# Side-chain changes at a nanobody interface with a Spiruromorpha Glyco_hydro_18 protein

The starting design is a 120-residue nanobody that sits against a Glyco_hydro_18 domain-containing protein from Spiruromorpha, mainly through its CDR2 and CDR3 loops. All structures and binding effects described here are computed, and none is measured experimentally.

Target sequence: MAYDLHGHWETNVDLHSKLHPTKGETTNIGTSNTAYAANYWANKGVPKRKIIIGISTYGRGWTLADPKKNAIGSAALSKSSPSTIFPDGGKAAYLEICKYLKEGGRETVEKDGIGAVLIKGKQWFGYDNEKTIKSKMEWLKREGFGGAFIWSLDSDDFTGKSCGKGQYPLTSAVWKELTNNKKSSNFLV

Starting nanobody: QVQLQESGGGLVQAGGSLRLSCAASGSTFGIDAMGWYRQAPGKEREFVAGILLGVLPSYADSVKGRFTISRDNDTVYLQMNSLKPEDTAVYYCAANRLMFFLNLDLIDYWGQGTQVTVSS

Predicted starting complex, target first:
């Protein structure tokens, strides 16, 4: 499982699909990331060429305890508020995250593209955008993993009406990166 | 199962054009990606062009601007313009239920191939 590694069941915010550990993480906490999860299977003897990395098109979110304390690891009161697509709360689709950004939300891409964060008032979401997907796909190719799959197409901006980046911007980013022969030829040999 | 049938290959002079077609038949529900790979004698099979969800095309750098991929239902097309002798190869249609085209071992279905020969 390369996503859902962190979520509202935890009392502190974190990126549910972060690529690498956040700087300063302890050994036990440093194992809840995409790179560790994928290498776990490789270390059990699964050929890397047969390991497929899941890419989420939704964010997991929290309601912060203090909107001014919004770094990764900050205290949260509860899961994020319900969204139209996720009425139980704790999640938002990428197309909804784009709407939140237009409504005054602020996006930060964490160092080395390990994940993206949206903060809007007390709402905090960890997700992937085009930049963090590019980083993950570059990592995936360097490591020799077999490819990626999307969970799910419904949460991407499938109409292109929310993000201003055309249809399926996250899926397109994965697709283009995985079909780029220049970079792929360096890793396929 | 899914069967892929290519057509439209042949012999053409450099600078010419060909249009390849690949029709998928059988249990085609859920085929998200279709595309083309090619293999020249003595070389490994390489990606040429693919289309995901009918709306997301991607191309190898060697064919960008010359080749155009499109999909209509369960048929994928490759328009090949400004053909070069280096484009000579057997062209294979590929289809996948999952969005995985990076590793050839993971492609669900292959056609039998159609020869494209570009003479100087």
């Amino acid at each position: 499982m390369a996503y859902d590694l962190h979520g509202h069941w935890e009392t502190n915010v974190d990126l549910h699909s972060k690529l690498h550990p956040t700087k300063g993480e302890t050994t036990n906490i440093g194992t809840s990331n995409t790179a560790y999860a994928a290498n776990y299977w490789a270390n059990k003897g699964v050929p890397k060429r047969k390991i497929i990395i899941g890419i989420s098109t939704y964010g997991r979110g929290w309601t912060l305890a203090d909107p001014k304390k919004n770094a990764i690891g900050s205290a949260a009161l509860s899961k994020s508020s319900p969204s139209t697509i996720f009425p139980d709360g704790g999640k938002a689709a990428y197309l909804e995250i784009c709407k939140y950004l237009k409504e005054g939300g602020r996006e930060t891409v964490e160092k080395d593209g390990i994940g993206a964060v949206l903060i809007k008032g007390k709402q905090w979401f960890g997700y992937d955008n085009e930049k963090t997907i590019k980083s993950k796909m570059e990592w995936l190719k360097r490591e020799g993993f077999g490819g990626a799959f999307i969970w799910s197409l419904d949460s991407d901006d499938f109409t292109g009406k929310s993000c201003g980046k055309g249809q399926y911007p996250l899926t397109s980013a994965v697709w283009k990166e995985l079909t780029n022969n220049k970079k792929s030829s360096n890793f396929l040999v | 199962q899914v069967q892929l049938q290519e057509s439209g290959g042949g012999l053409v002079q450099a600078g010419g054009s060909l249009r390849l077609s690949c029709a998928a038949s059988g249990s085609t529900f859920g085929i998200d990606a279709m595309g083309w790979y090619r293999q020249a004698p003595g070389k490994e099979r390489e990606f040429v062009a693919g289309i995901l969800l009918g709306v997301l095309p991607s191309y190898a750098d060697s064919v960008k601007g010359r080749f155009t991929i499109s999909r209509d239902n369960d048929t994928v097309y490759l328009q090949m313009n400004s053909l070069k002798p280096e484009d000579t190869a057997v062209y294979y249609c590929a289809a996948n239920r999952l969005m995985f085209f990076l590793n050839l071992d993971l492609i669900d279905y292959w056609g039998q191939g159609t020869q494209v020969t570009v003479s100087s």

With each chain numbered sequentially, CDR2 residues Leu52, Leu53, Val55, Leu56 and Ser58 cover a target patch comprising Leu153, Tyr168, Ser172, Trp175 and Thr179. In CDR3, Phe100 rests on target Ala148, Leu102 lies against target Lys141 and Leu178, and Asn103 and Asp105 make polar contacts with target Arg49. From the framework, Phe47 meets target Thr179 and Asp61 forms a salt bridge with target Lys182. Each step changes the current lead, the best nanobody so far, and is carried forward only if it ranks better.

1. Changing Leu56 to Asn in CDR2 decreases predicted affinity. The backbone hydrogen bond to target Trp175 survives, but packing against target Tyr168 and Ser172 is lost, as is the salt bridge from nanobody Asp61. A polar amide probably covers this partly aromatic surface less well than leucine.

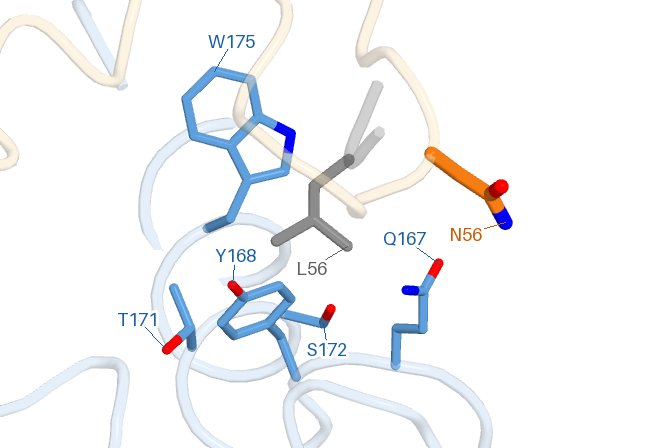
Leu56 to Asn near target Tyr168, Ser172 and Trp175, with the old side chain gray, the new one orange and target residues blue. Throughout, dashed lines are the polar contacts of just the one model drawn; a bond that most other predictions lack is treated as absent in the text.

2. Leu56 to Phe leaves the ranking about the same. The ring preserves leucine's contacts and also reaches target Gln167. Taken with the asparagine result, this suggests that hydrophobic character matters here and extra bulk adds little. Leu56 stays.

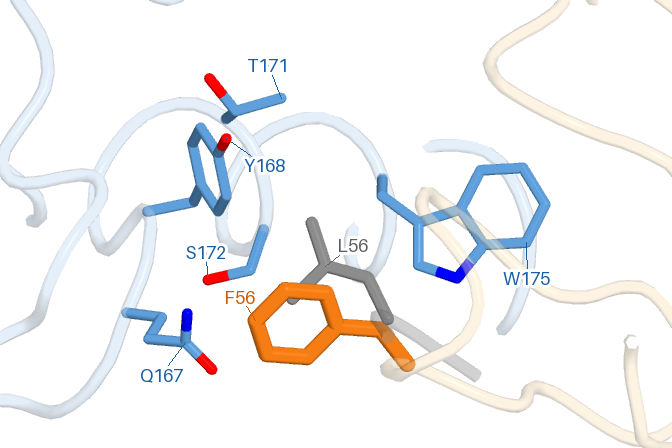
Leu56 to Phe beside target Gln167, Tyr168 and Ser172.

3. With Gly50 changed to Ser in CDR2, the design ranks worse. Glycine only grazes target Trp175 and may occupy a spot with no room for a side chain. The variant cannot be placed reliably on the target, however, so this explanation is tentative.

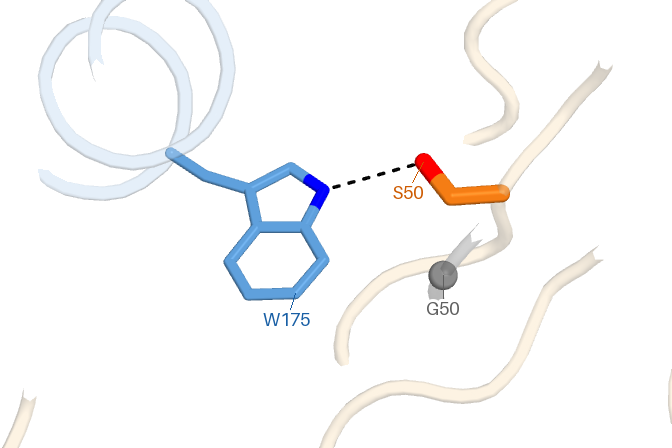
Gly50 to Ser near target Trp175.

4. Pro57 to Ile, also in CDR2, is predicted to be harmless but brings no advantage. Both residues lie at the fringe of target Trp175. Elsewhere, nanobody Asn103 gains a backbone hydrogen bond while Leu56 loses one and Asp105 loses its salt bridge, effects that may offset each other. Proline is retained.

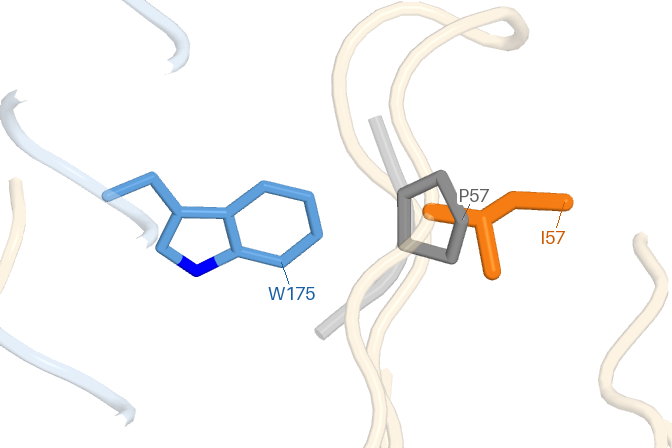
Pro57 to Ile beside target Trp175.

5. Changing Leu102 to Val in CDR3 leaves predicted affinity essentially level. The shorter side chain gives up target Lys141 and Leu178 for target Phe187, and its backbone forms a hydrogen bond with target Gly146. The exchange appears roughly even, and the starting design remains the current lead.

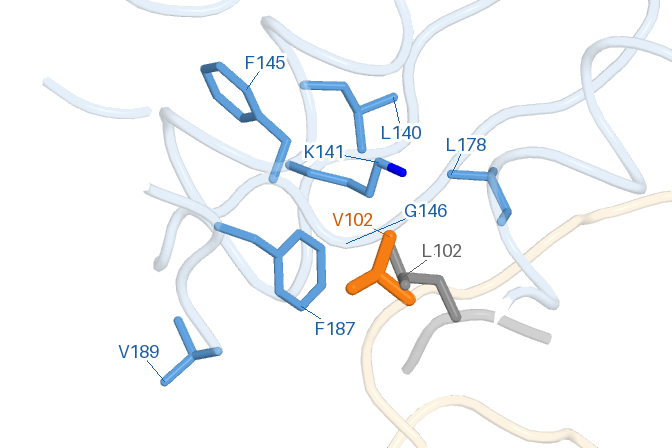
Leu102 to Val among target Lys141, Gly146, Leu178 and Phe187.

6. When Phe100 is changed to Leu, the modelled interface improves. Whereas phenylalanine rests on target Ala148, leucine forms a backbone hydrogen bond with it and packs against target Val174 and Trp175. Nanobody Asn103 also pairs with the backbone of target Gly146, although the Asp61 salt bridge is lost. The smaller hydrophobic side chain plausibly lets CDR3 settle along the target strand. This design becomes the current lead.

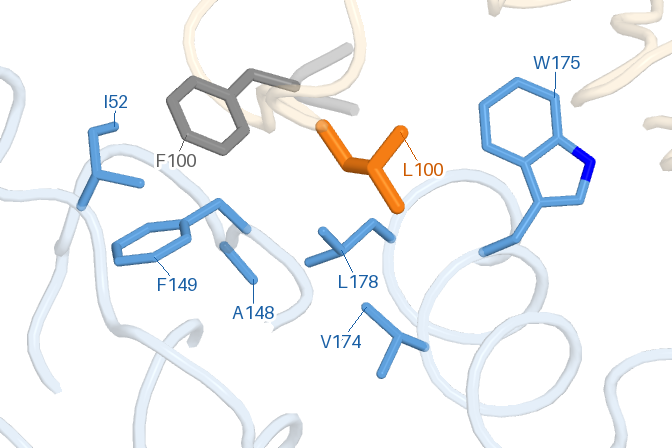
Phe100 to Leu with target Ala148, Val174 and Trp175.

7. Leu53 to Thr together with Leu100 to His ranks worse. Threonine keeps the contacts with target Leu153 and Tyr168, but histidine leaves target Ala148, Val174 and Trp175 for target Ile52. The nanobody shifts, losing its backbone bonds to target Gly146. Histidine may be too polar for this site, though neither change is tested alone.

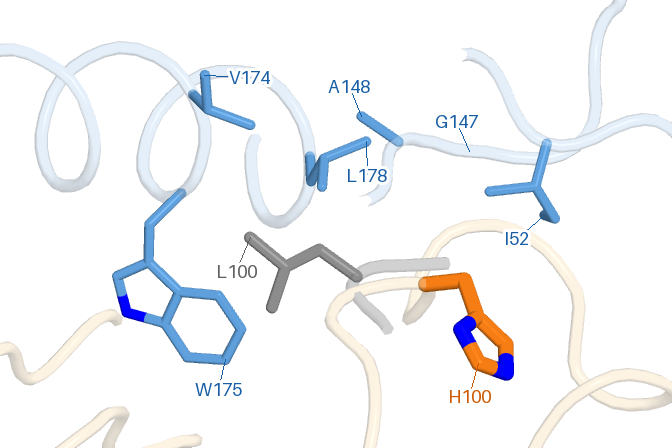
Leu100 to His among target Ile52, Ala148, Val174 and Trp175.

8. Met99 to Val with Phe101 to Pro is expected to give a stronger binder. Position 99 moves from target Phe149 to target Ile52, which Phe101 previously covered, and nanobody Leu106 joins it there. Proline makes little contact and may instead stiffen CDR3. The contributions cannot be separated, and both changes enter the current lead.

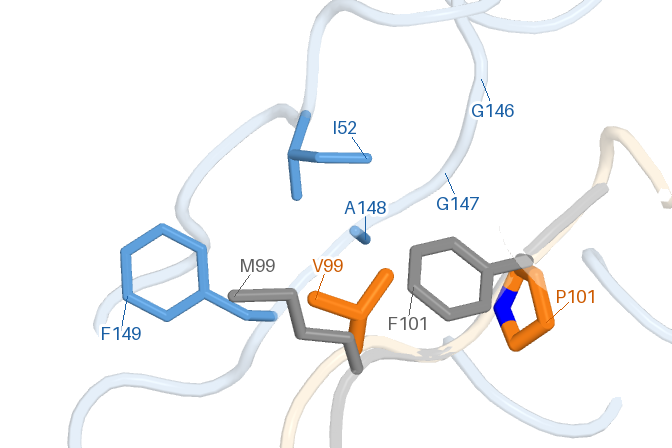
Met99 to Val and Phe101 to Pro near target Ile52, Gly146 and Phe149.

9. Leu106 to Pro in CDR3 is predicted to be harmful. Leucine lies against target Ile52 and Gly146, whereas proline finds no consistent partner. The nanobody moves, and its Leu100 loses the backbone bond to target Ala148. Lost packing and a distorted loop could both contribute.

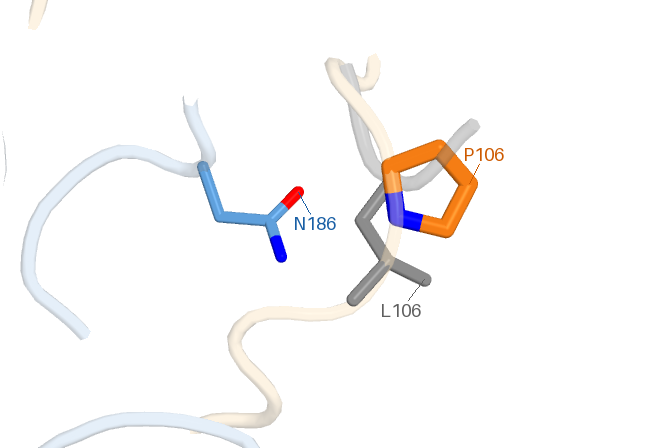
Leu106 to Pro near target Asn186, with the old nanobody superimposed on the new pose.

10. Changing Leu53 to Arg lowers predicted affinity. Arginine still packs against target Leu153 and Tyr168 and even adds a hydrogen bond to the tyrosine, so the contacts do not explain the result. One possibility is the cost of placing a charge on a hydrophobic patch.

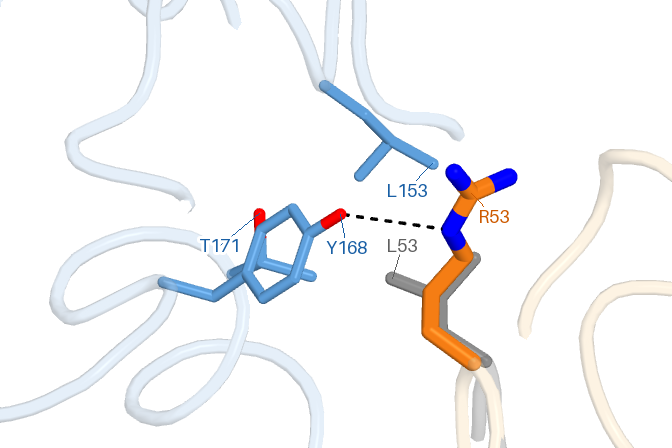
Leu53 to Arg beside target Leu153, Tyr168 and Thr171.

11. With Leu53 to Phe and Asn103 to Asp combined, the modelled interface deteriorates. Phenylalanine adds a contact with target Thr171. Aspartate stays against target Arg49 and Gly146 but loses the hydrogen bond to the Arg49 backbone, presumably because it lacks asparagine's amide donor. This step alone cannot assign the loss to either change.

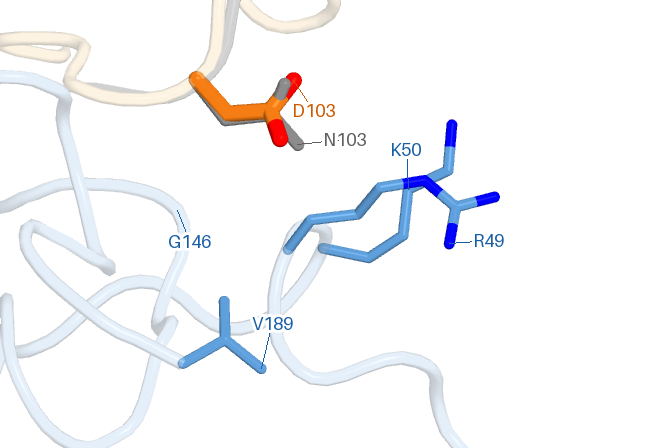
Asn103 to Asp near target Arg49, Lys50 and Gly146.

12. Leu100 to Ala ranks far worse. Alanine still touches target Trp175 and reaches target Leu178, but the backbone bond to target Ala148 disappears, and nanobody Val99 leaves target Ile52. Of the residues tried at position 100, only leucine makes that bond, suggesting that its size and shape position the backbone.

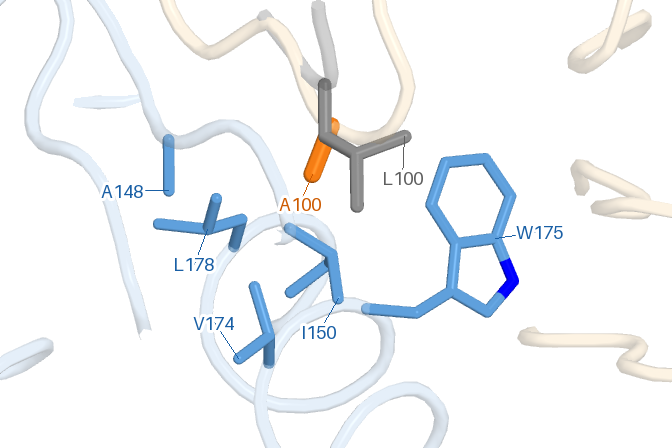
Leu100 to Ala among target Ala148, Trp175 and Leu178.

13. Leu53 to Phe, now alone, is expected to make a weaker binder. The ring keeps target Leu153 and Tyr168 and adds target Thr171, so the contacts offer no clear cause. This change could account for the outcome of step 11, leaving the effect of Asp103 unresolved.

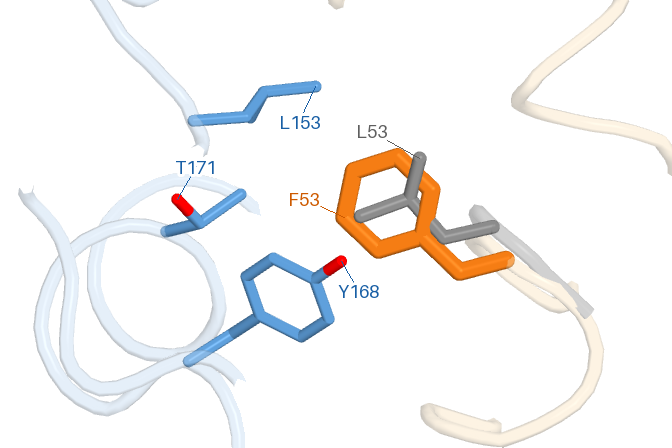
Leu53 to Phe with target Leu153, Tyr168 and Thr171.

14. Pairing Leu53 to Tyr with Leu106 to Tyr sharply decreases predicted affinity. Tyr53 loses target Tyr168, Tyr106 loses target Gly146, and nanobody Asn103 no longer forms hydrogen bonds with target Arg49 or Gly146. The larger, more polar rings may fit poorly, although their separate effects are unknown.

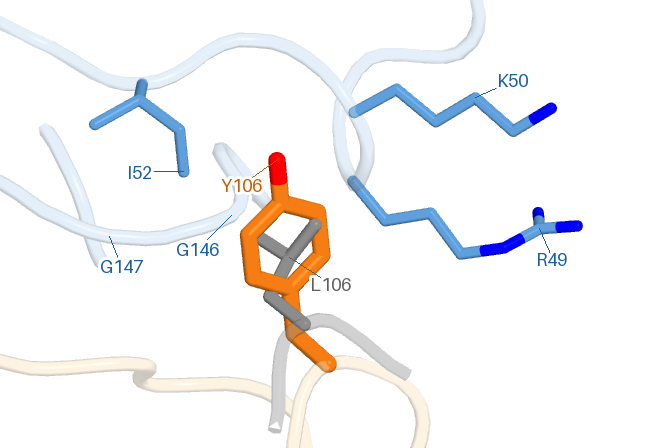
Leu106 to Tyr near target Arg49, Ile52 and Gly146.

15. Val99 to Leu is predicted to be very harmful. Both side chains contact target Ile52, but farther along CDR3, Asn103 loses its hydrogen bond and Asp105 its salt bridge to target Arg49. The longer side chain may displace the rest of the loop.

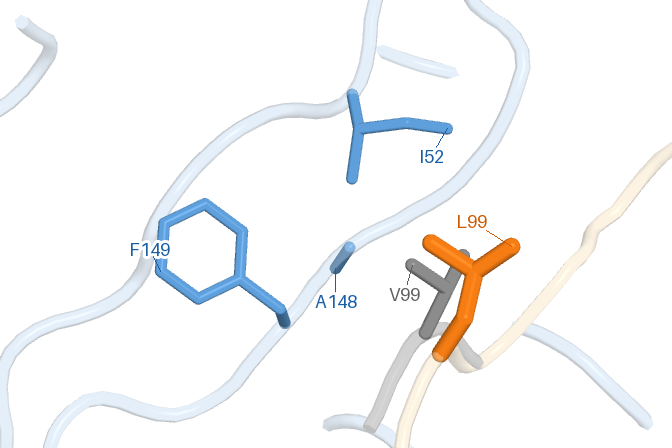
Val99 to Leu beside target Ile52, Ala148 and Phe149.

16. Changing Leu102 to Arg increases predicted affinity. Arginine preserves the contacts with target Lys141, Gly146 and Leu178, adds target Leu140, and forms hydrogen bonds to the target backbone at Leu178, Asn180 and Lys182. Its long stem apparently substitutes for leucine while its tip engages carbonyls at the end of a helix. These gains seem to outweigh the nearby positive charge of target Lys141 and the loss of the bond from nanobody Asn103 to target Arg49. The change is kept.

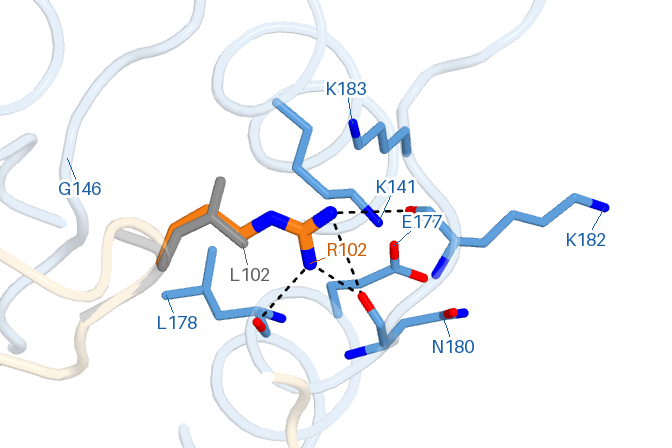
Leu102 to Arg among target Lys141, Leu178, Asn180 and Lys182.

17. With Pro57 to Phe and Leu98 to Ile, the modelled interface deteriorates markedly. Both positions only brush the target, before and after. Elsewhere, nanobody Leu56 loses its backbone bond to target Trp175, and Arg102 leaves target Leu140. An indirect effect on loop shape is possible, but the contacts do not readily explain so large a loss.

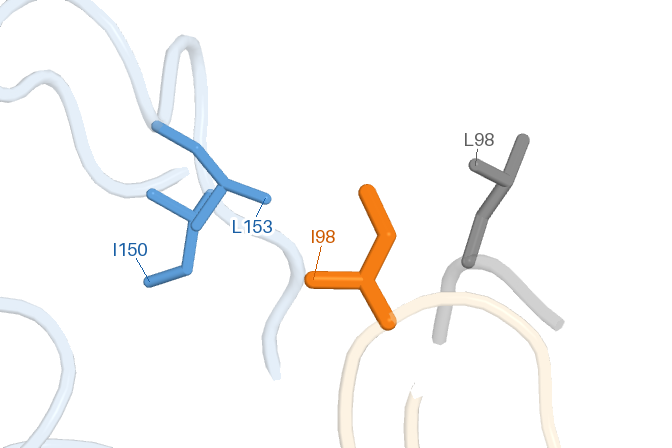
Leu98 to Ile near target Ile150 and Leu153.

The best design overall emerges from step 16 and carries Met99 to Val, Phe100 to Leu, Phe101 to Pro and Leu102 to Arg. It ranks far better than the starting design, and its interface is predicted with confidence.

Final nanobody: QVQLQESGGGLVQAGGSLRLSCAASGSTFGIDAMGWYRQAPGKEREFVAGILLGVLPSYADSVKGRFTISRDNDTVYLQMNSLKPEDTAVYYCAANRLVLPRNLDLIDYWGQGTQVTVSS

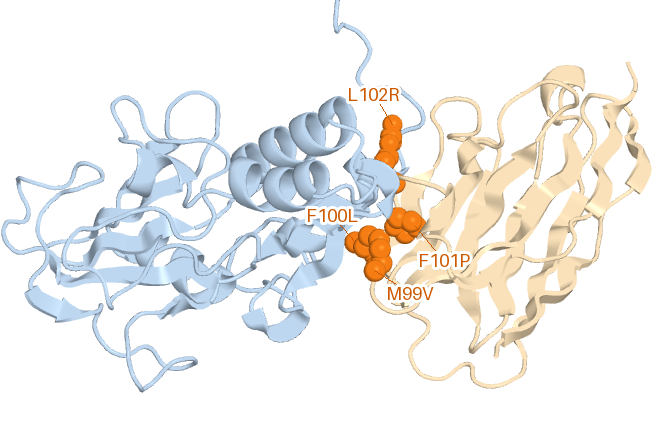
The final complex, with the target pale blue, the nanobody pale orange and the side chains that differ from the start as orange spheres.

For this target, the predictions favor a CDR3 that pairs its backbone with target Gly146 and Ala148. The preferred loop has leucine at 100, compact Val99 accompanied by Pro101, and Leu106 sharing target Ile52 with the valine. Position 102 benefits from arginine, which combines packing with hydrogen bonds to the target backbone, while Asn103 and Asp105 face target Arg49. In CDR2, the predictions favor hydrophobic cover around target Tyr168 and Trp175, with leucine at 53, leucine or phenylalanine at 56, and glycine retained at 50.

They disfavor arginine or phenylalanine at nanobody position 53, asparagine at 56, leucine at 99, alanine or phenylalanine at 100, and proline at 106. Added bulk alone brings no predicted gain, and the preferred side chains appear to be those that cover the hydrophobic patches while leaving CDR3 in register with the target strand.